# Fitting a minibinder to an Immunity protein 30 domain-containing protein

The target is a bacterial Immunity protein 30 domain-containing protein.

Target sequence: MSKEFDIYYGEEEFKTVDGGIEDIQAVLMGEDIHAKERLLFYLDWYMDPYYNKDLSVIKEPLKELLQKIVITDNDTDIIEEAIHLLESYTDGPYAILETNKDNISKEFQHKIFYLLSDNI

Starting binder: GFYFSEKALKKFEELLERLRKEYGAVKITAELDPEDPNDPTSVLAKIRLKKEDGSKLDIYVTVNLKEN

Computed backbone of the complex, before any changes:
């Protein structure tokens, strides 16, 4: 009987993040949806201040990359995870989202409206 | 490295199945903290439960990878 659980050890994701923003971008802008999901799930650890990771080098490029995913990706789960990371761990402004509102899928317009309004 | 023994994996999967039933999850993803230092008996796991309506719940548990 097949298992319904996706369990992994994060080793490939750790290597990708350790490789820096260029390696992260290669995965997240690539075509392997499973690899993208795993990396976005790992980033939820990495960006969480509880884990006290050093973000200083990649924080702004990653914030820009997540916005690009929201406006360019075709997979709704990938888009939703990118929005979650932006909402949870970053602050505005979100210039890429604001400039490209017309490229944002209809089902996410409501979430993006609140994100851009900065109504903490 | 820091990988589940067979017994420990079965216990972890039993926990995941209990969580699936309790919360009505349609997808469970679990990732072990790859940077957890030096103690396979106390590894942090992040469990994400995704429900049919798309809502998510994240649960953090400490696991023992080498069940005795």
């Amino acid at each position: 009987m097949s298992k319904e659980f996706d369990i992994y050890y994060g080793e490939e994701e750790f290597k990708t993040v350790d490789g820096g923003i260029e390696d992260i971008q290669a995965v997240l802008m690539g075509e392997d949806i499973h690899a993208k999901e795993r990396l976005l799930f790992y980033l939820d650890w990495y960006m969480d201040p509880y884990y006290n990771k050093d973000l200083s080098v990649i924080k702004e490029p990653l914030k820009e990359l997540l916005q690009k995913i929201v406006i360019t990706d075709n997979d709704t789960d990938i888009i939703e995870e990118a929005i979650h990371l932006l909402e949870s761990y970053t602050d505005g402004p979100y210039a890429i989202l604001e400039t490209n509102k017309d490229n944002i899928s209809k089902e996410f317009q409501h979430k993006i409206f609140y994100l851009l309004s900065d109504n903490i | 490295g820091f990988y589940f023994s067979e017994k420990a994996l079965k216990k972890f999967e039993e926990l995941l199945e209990r969580l699936r039933k309790e919360y009505g999850a349609v997808k469970i993803t679990a990732e072990l903290d790859p940077e957890d230092p030096n103690d396979p008996t106390s590894v942090l796991a992040k469990i994400r439960l995704k429900k049919e309506d798309g809502s998510k719940l994240d649960i953090y548990v400490t696991v023992n990878l080498k069940e005795n």

However plausible they look, all structures and binding effects here are computed, not measured.

## The paired strands and neighboring helix

Binder Thr29 lies against target Tyr8 and Phe41, while binder Asp36 makes no lasting contact. With T29I and D36F, is binding tightened or loosened?

Prediction: Seemingly neither, so the starting design remains the baseline, the best design so far, from which each variant is made. Ile29 keeps the same neighbors, and Phe34's absence aside, the loop gains nothing: Phe36 finds no steady partner.

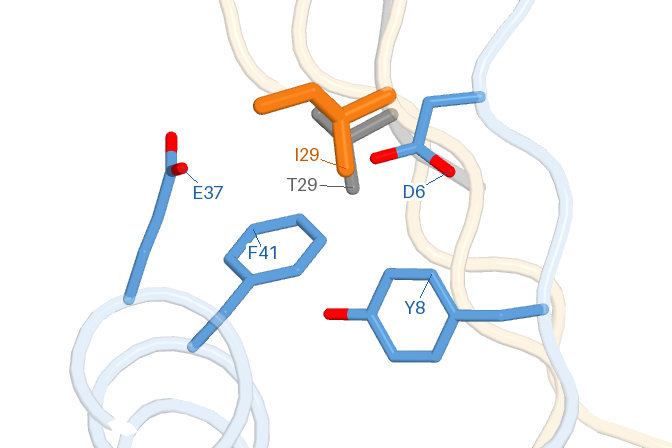
T29I beside target Asp6, Tyr8, Glu37 and Phe41, with the old side chain gray, the new one orange and target residues blue. Throughout, dashed lines are the polar contacts of just the one model drawn; a bond that most other predictions lack is treated as absent in the text.

Binder Phe4 touches target Tyr9, Leu16 and Ile28 meet target Phe5, and Lys50 pairs with target Asp77. Is the F4H, L16M, I28T, K50E variant expected to keep, gain or lose binding?

Prediction: Likely to lose a great deal. No reliable binding arrangement emerges. Threonine may weaken the nonpolar contact, and Glu50 would face a like charge.

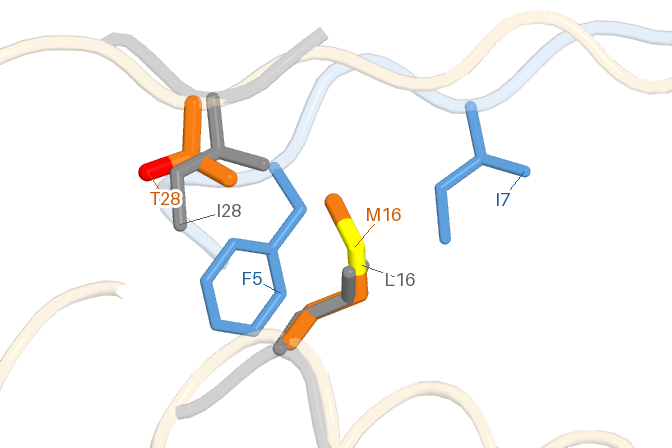
I28T and L16M laid onto the baseline pose, near target Phe5 and Ile7.

Binder Phe2 and Ala45 graze target Tyr9 and Trp45, respectively; Glu13 rests on target Phe5, and Lys56 pairs with target Glu81. Would F2T, E13M, A45F and K56L together mature affinity?

Prediction: No, they sharply erode modelled affinity. The binder's placement becomes uncertain, so a lost salt bridge or crowding by Phe45 is only a guess.

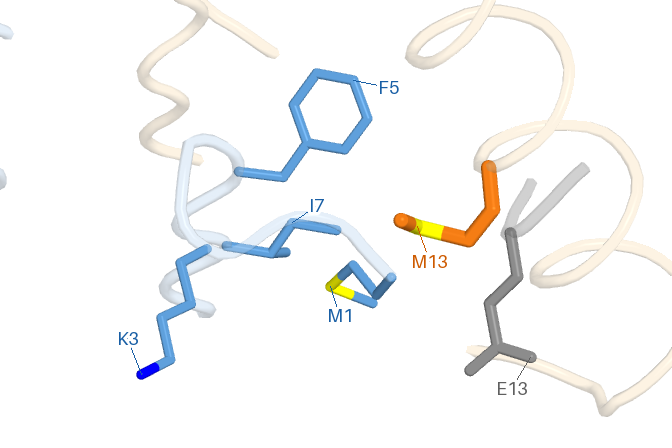
E13M near target Lys3, Phe5 and Ile7.

Binder Leu9 brushes target Ile7, and Glu31 sits among target Tyr8, Phe41 and Tyr42. Binder Glu35 and Lys46 form salt bridges with target Lys53 and Asp44. Is the L9D, E31P, E35A, K46Q variant worse at binding than the baseline?

Prediction: Yes, it is computed to be far worse, with no convincing complex. Proline may distort the strand that pairs with the target, and the charges behind both salt bridges disappear.

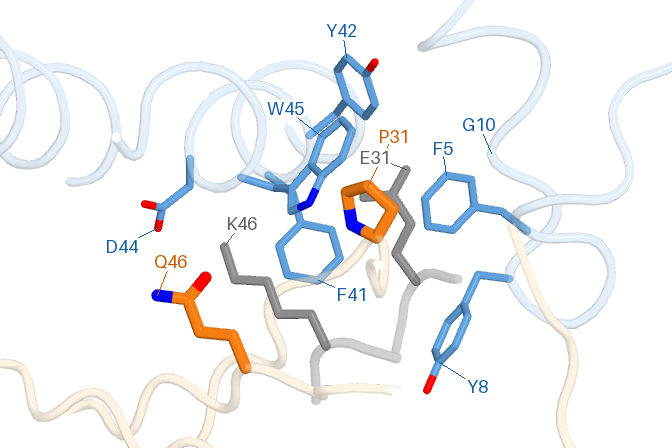
E31P and K46Q near target Tyr8, Phe41, Tyr42, Asp44 and Trp45.

Binder Phe2 skims target Tyr9, Phe12 covers target Ile7, Lys46 spans target Phe41, Asp44 and Trp45, and Lys56 pairs with target Glu81. With F2A, F12T, K46L and K56R, is binding tightened or loosened?

Prediction: Loosened, by the look of the model, which leaves the contacts unresolved. Lysine offers both a nonpolar stem for the rings and a charged tip for the aspartate; leucine probably replaces only the stem.

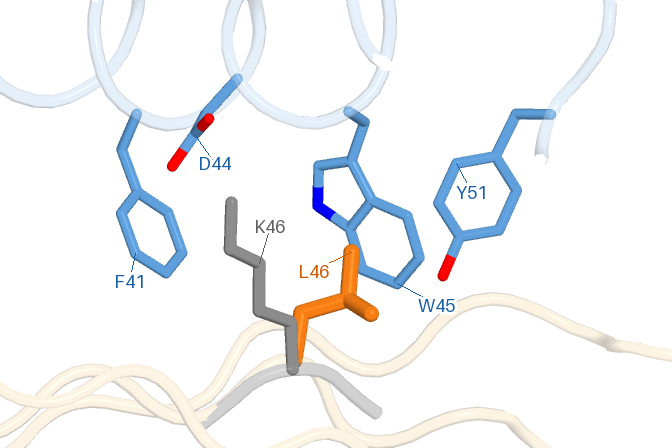
K46L laid onto the baseline pose, near target Phe41, Asp44, Trp45 and Tyr51.

Binder Phe2 only grazes target Tyr9, while Glu13 leans on target Phe5. Should we expect the F2I, E13L variant to keep, gain or lose binding?

Prediction: Likely to lose binding. No dependable pose results, and the original contacts do not explain why.

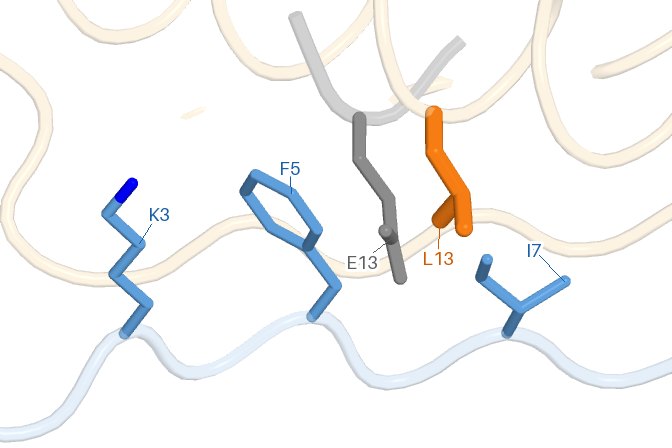
E13L beside target Lys3, Phe5 and Ile7.

Binder Phe4 meets target Tyr9, Glu13 touches target Phe5, Leu16 covers target Phe5 and Ile7, and Pro34 lies against target Gly10, Phe14 and Tyr42. Would F4L, E13D, L16R and P34Q count as affinity-maturing?

Prediction: No, expected affinity falls steeply, and the binder cannot be placed reliably. One possible cause is the charge Arg16 brings to a nonpolar patch.

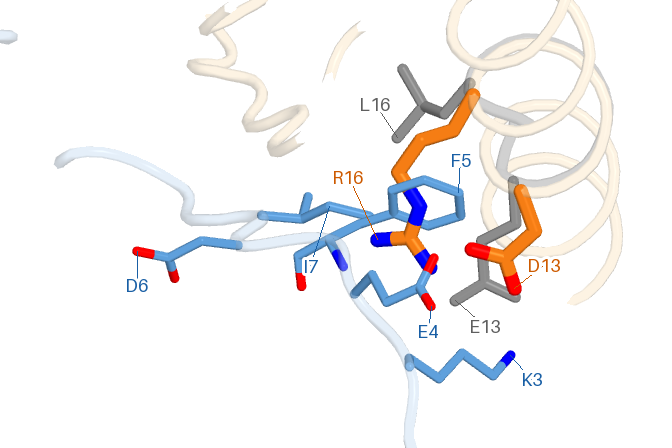
L16R and E13D laid onto the baseline pose, along target Lys3 through Ile7.

## The aromatic patch and its acidic border

Binder Leu9 brushes target Ile7, Thr29 touches target Tyr8 and Phe41, and Pro34 meets target Phe14 and Tyr42. Binder Glu31 lies among target Tyr8, Phe41 and Tyr42, near the target's Glu13. Is the L9F, T29I, E31L, P34F variant worse at binding than the baseline?

Prediction: No, it is predicted to be far better, and all four substitutions enter the baseline. Leu31 contacts target Tyr8, Tyr9, Phe41, Tyr42 and Trp45. Phe9 settles against target Ile7 and Ile29 adds target Asp6, while Phe34 has no steady partner. Leucine plausibly suits the rings better than glutamate and removes a repulsion, though its contribution is not isolated.

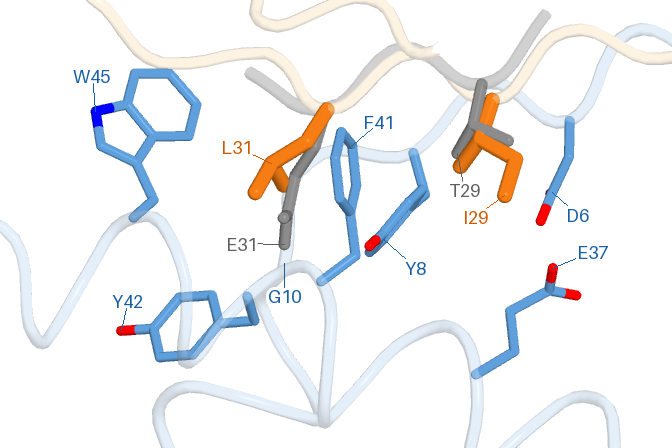
E31L and T29I among target Asp6, Tyr8, Phe41, Tyr42 and Trp45.

Binder Lys27 pairs with target Glu37, and Lys56 now with target Asp77 and Glu80. Binder Leu32 hydrogen-bonds to target Tyr8, backbone to backbone, and Leu44 touches target Trp45 and Tyr51. With K27H, L32W, L44M and K56N, is binding tightened or loosened?

Prediction: Greatly loosened in the model, with no trustworthy pose. Losing the lysines probably sacrifices their salt bridges, and tryptophan may crowd the paired strands.

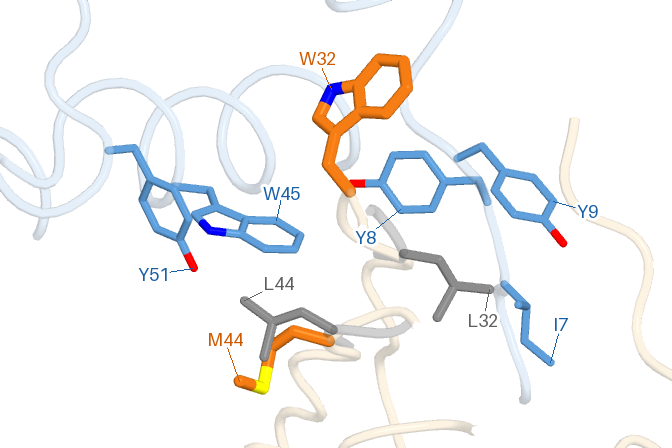
L32W and L44M laid onto the baseline pose, near target Ile7, Tyr8, Tyr9, Trp45 and Tyr51.

Binder Phe9 touches target Ile7, Ile29 and Leu31 cover the target's aromatic patch, and Leu32 pairs with target Tyr8. Is the F9Y, I29V, L31I, L32P variant expected to keep, gain or lose binding?

Prediction: Likely to lose heavily. Binder Tyr9 moves to target Tyr9, Val29 loses target Asp6, and Ile31 retains only target Phe41 and Tyr42. Pro32 loses the backbone hydrogen bonding, plausibly because proline has no amide hydrogen to donate.

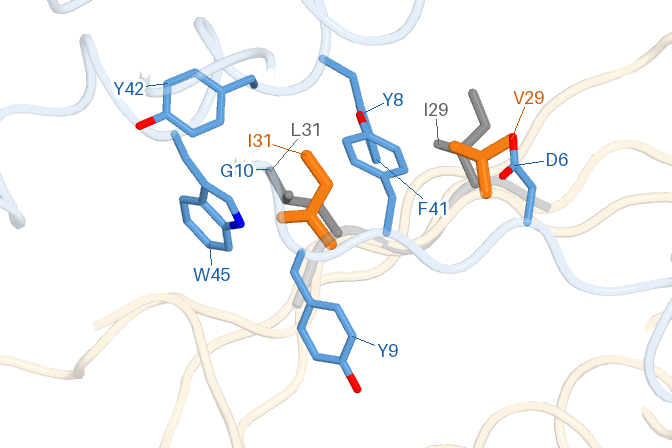
L31I and I29V near target Asp6, Tyr8, Phe41, Tyr42 and Trp45.

Binder Tyr3 hydrogen-bonds to target Glu11, and Asp33 touches target Trp45. Binder Arg48 bridges target Asp44 and Glu81, as Lys56 does target Asp77 and Glu80. Would Y3H, D33E, R48P and K56E mature affinity?

Prediction: No, they severely erode computed affinity, leaving the complex ill defined. Replacing positive charges beside so many acids is a likely cause, and proline may also disrupt the binder's second strand.

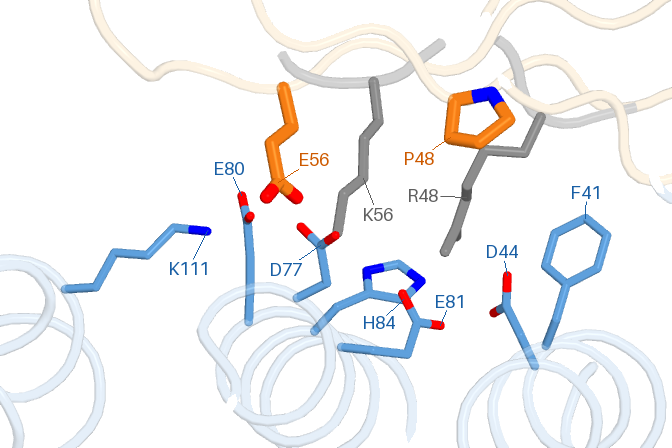
R48P and K56E laid onto the baseline pose, near target Asp44, Asp77, Glu80 and Glu81.

Binder Ala30 pairs with the backbone of target Asp6 and Tyr8 and touches target Ile7. Binder Arg48, besides its salt bridges, rests on target Phe41. Is the A30G, R48E variant worse at binding than the baseline?

Prediction: Yes, it is expected to be much worse, and no clear binding mode appears. Glycine may loosen the strand, while Glu48 would face repulsion from the target's acids.

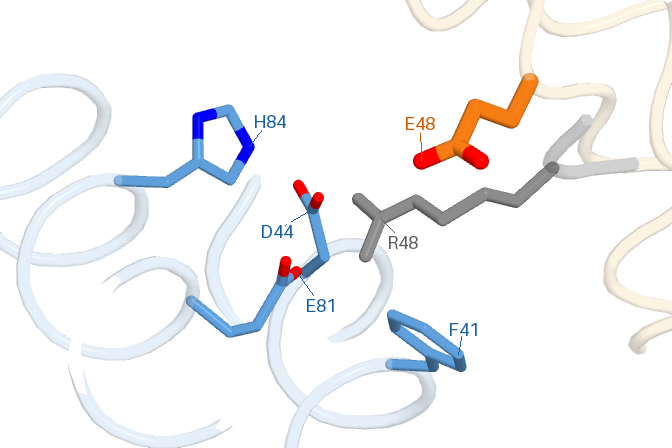
R48E beside target Phe41, Asp44, Glu81 and His84.

## The ends of the strand and nearby loops

Binder Tyr3 contacts target Tyr9 and Glu11, Arg20 lies on target Phe5, and Arg48 bridges target Asp44 and Glu81; binder Val26 has no regular partner. With Y3L, R20F, V26I and R48F, is binding tightened or loosened?

Prediction: Much loosened, the model suggests, without settling on a pose. Leu3 and Phe48 cannot reproduce the old polar interactions, which may outweigh any added nonpolar contact.

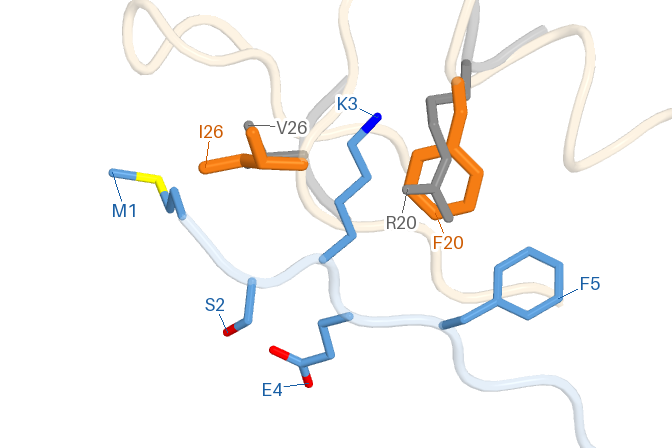
R20F and V26I near target Met1 through Phe5.

Binder Leu31 nestles among the target's aromatic rings, and Asp33 touches target Trp45. Would you expect the L31A, D33P variant to keep, gain or lose binding?

Prediction: Likely to lose a lot. The binder shifts: Ala31 merely skims target Ile7 and Tyr8, Pro33 meets target Tyr9, and Ile29 leaves target Phe41. Alanine may be too small to hold the patch, though either substitution could be responsible.

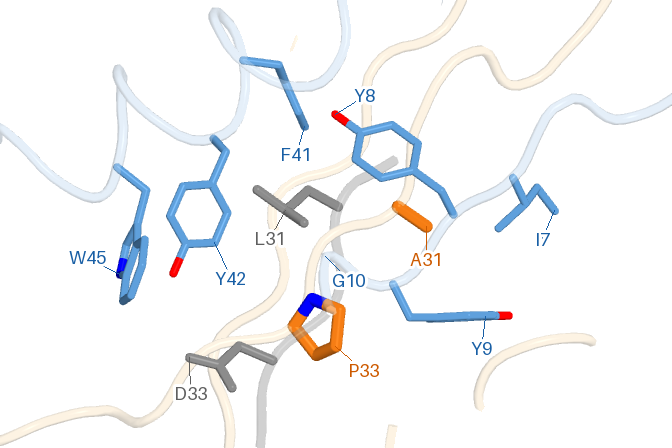
L31A and D33P near target Tyr8, Tyr9, Phe41, Tyr42 and Trp45.

Binder Phe12 covers target Ile7, and Lys27 pairs with target Glu37. Binder Glu17 grazes target Phe5, as Tyr60 does target Asp48 and Tyr51. Would F12D, E17I, K27R and Y60F be considered affinity-maturing?

Prediction: No, predicted affinity drops sharply, and the binder's position is uncertain. Arginine preserves the charge at 27, so aspartate in place of a nonpolar ring is the likelier culprit.

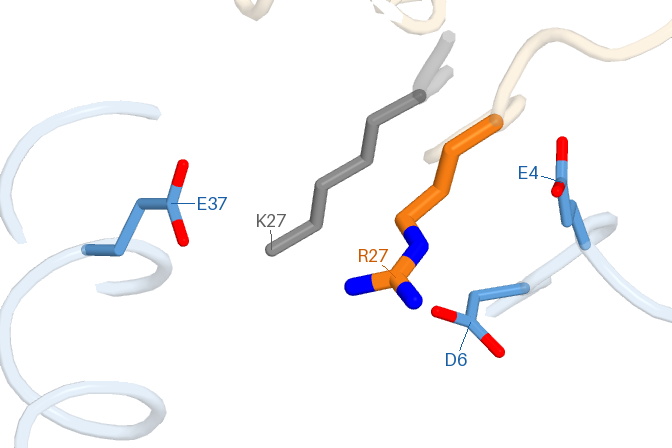
K27R near target Glu4, Asp6 and Glu37.

Binder Phe4 makes a backbone hydrogen bond to target Tyr9, while Asp33 rests on target Trp45. Is the F4M, D33P variant worse at binding than the baseline?

Prediction: No, it is modelled as far better, and both substitutions join the baseline. Met4 and Pro33 keep those contacts. Binder Phe34 gains a backbone hydrogen bond with target Tyr9 and touches target Glu11, while Ile29 reaches target Arg38. Proline may stiffen the loop in a useful shape, provided Leu31 is present; that would point to L31A as the problem when it accompanies D33P.

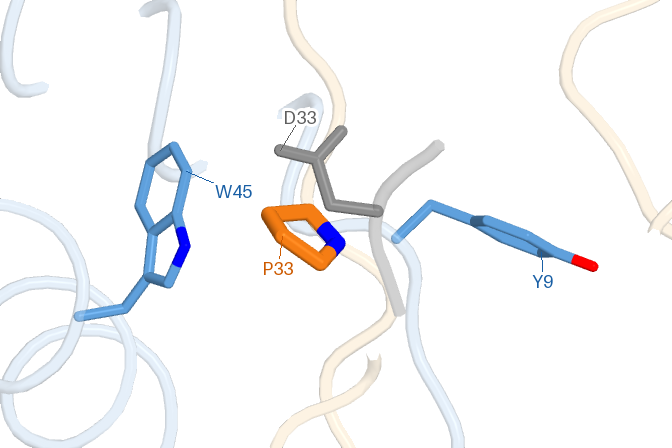
D33P beside target Tyr9 and Trp45.

Binder Met4 and Phe34 make backbone hydrogen bonds with target Tyr9, Ile29 touches target Asp6, Tyr8, Arg38 and Phe41, and binder Lys11 has no lasting contact. With M4F, K11G, I29T and F34I, is binding tightened or loosened?

Prediction: Seemingly neither, so the baseline stands. Thr29 keeps only target Phe41, and Ile34 touches target Tyr9 without the hydrogen bond. Phe4 now lies against target Tyr9, and binder Gly1 and Tyr3 gain backbone hydrogen bonds, perhaps offsetting the losses.

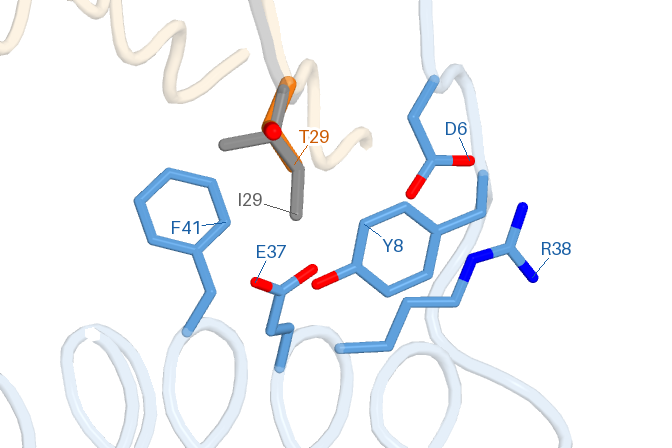
I29T near target Asp6, Tyr8, Arg38 and Phe41.

## The whole interface

The best design carries F4M, L9F, T29I, E31L, D33P and P34F, and is predicted to bind far better than the start.

Final binder: GFYMSEKAFKKFEELLERLRKEYGAVKIIALLPFEDPNDPTSVLAKIRLKKEDGSKLDIYVTVNLKEN

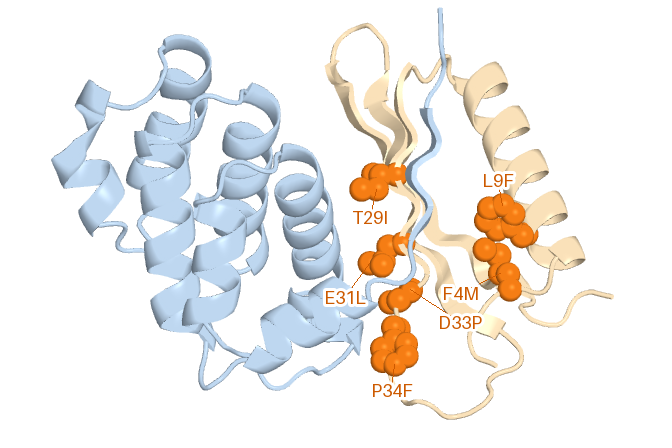
The final complex, target pale blue and binder pale orange, with side chains that differ from the start as orange spheres.

The predictions favor a binder strand whose positions 28, 30 and 32 pair with the backbone of target Glu4, Asp6 and Tyr8. At binder position 31 they favor a nonpolar side chain such as leucine, nested among the target's rings. Position 29 appears more tolerant, accepting isoleucine or threonine. Large nonpolar residues at binder positions 9, 12 and 16 cover target Ile7 and Phe5, while binder Tyr3 supplies a ring for target Tyr9 and a hydrogen bond for target Glu11.

Around this core, the models favor positive side chains at binder positions 27, 46, 48, 50 and 56, facing the target's acids. Proline suits loop position 33 alongside Leu31. The predictions disfavor proline within the strands, charges at 12 or 16, a small residue at 31, and removing or reversing the positive border. Because the substitutions come in groups, each of these preferences remains an inference.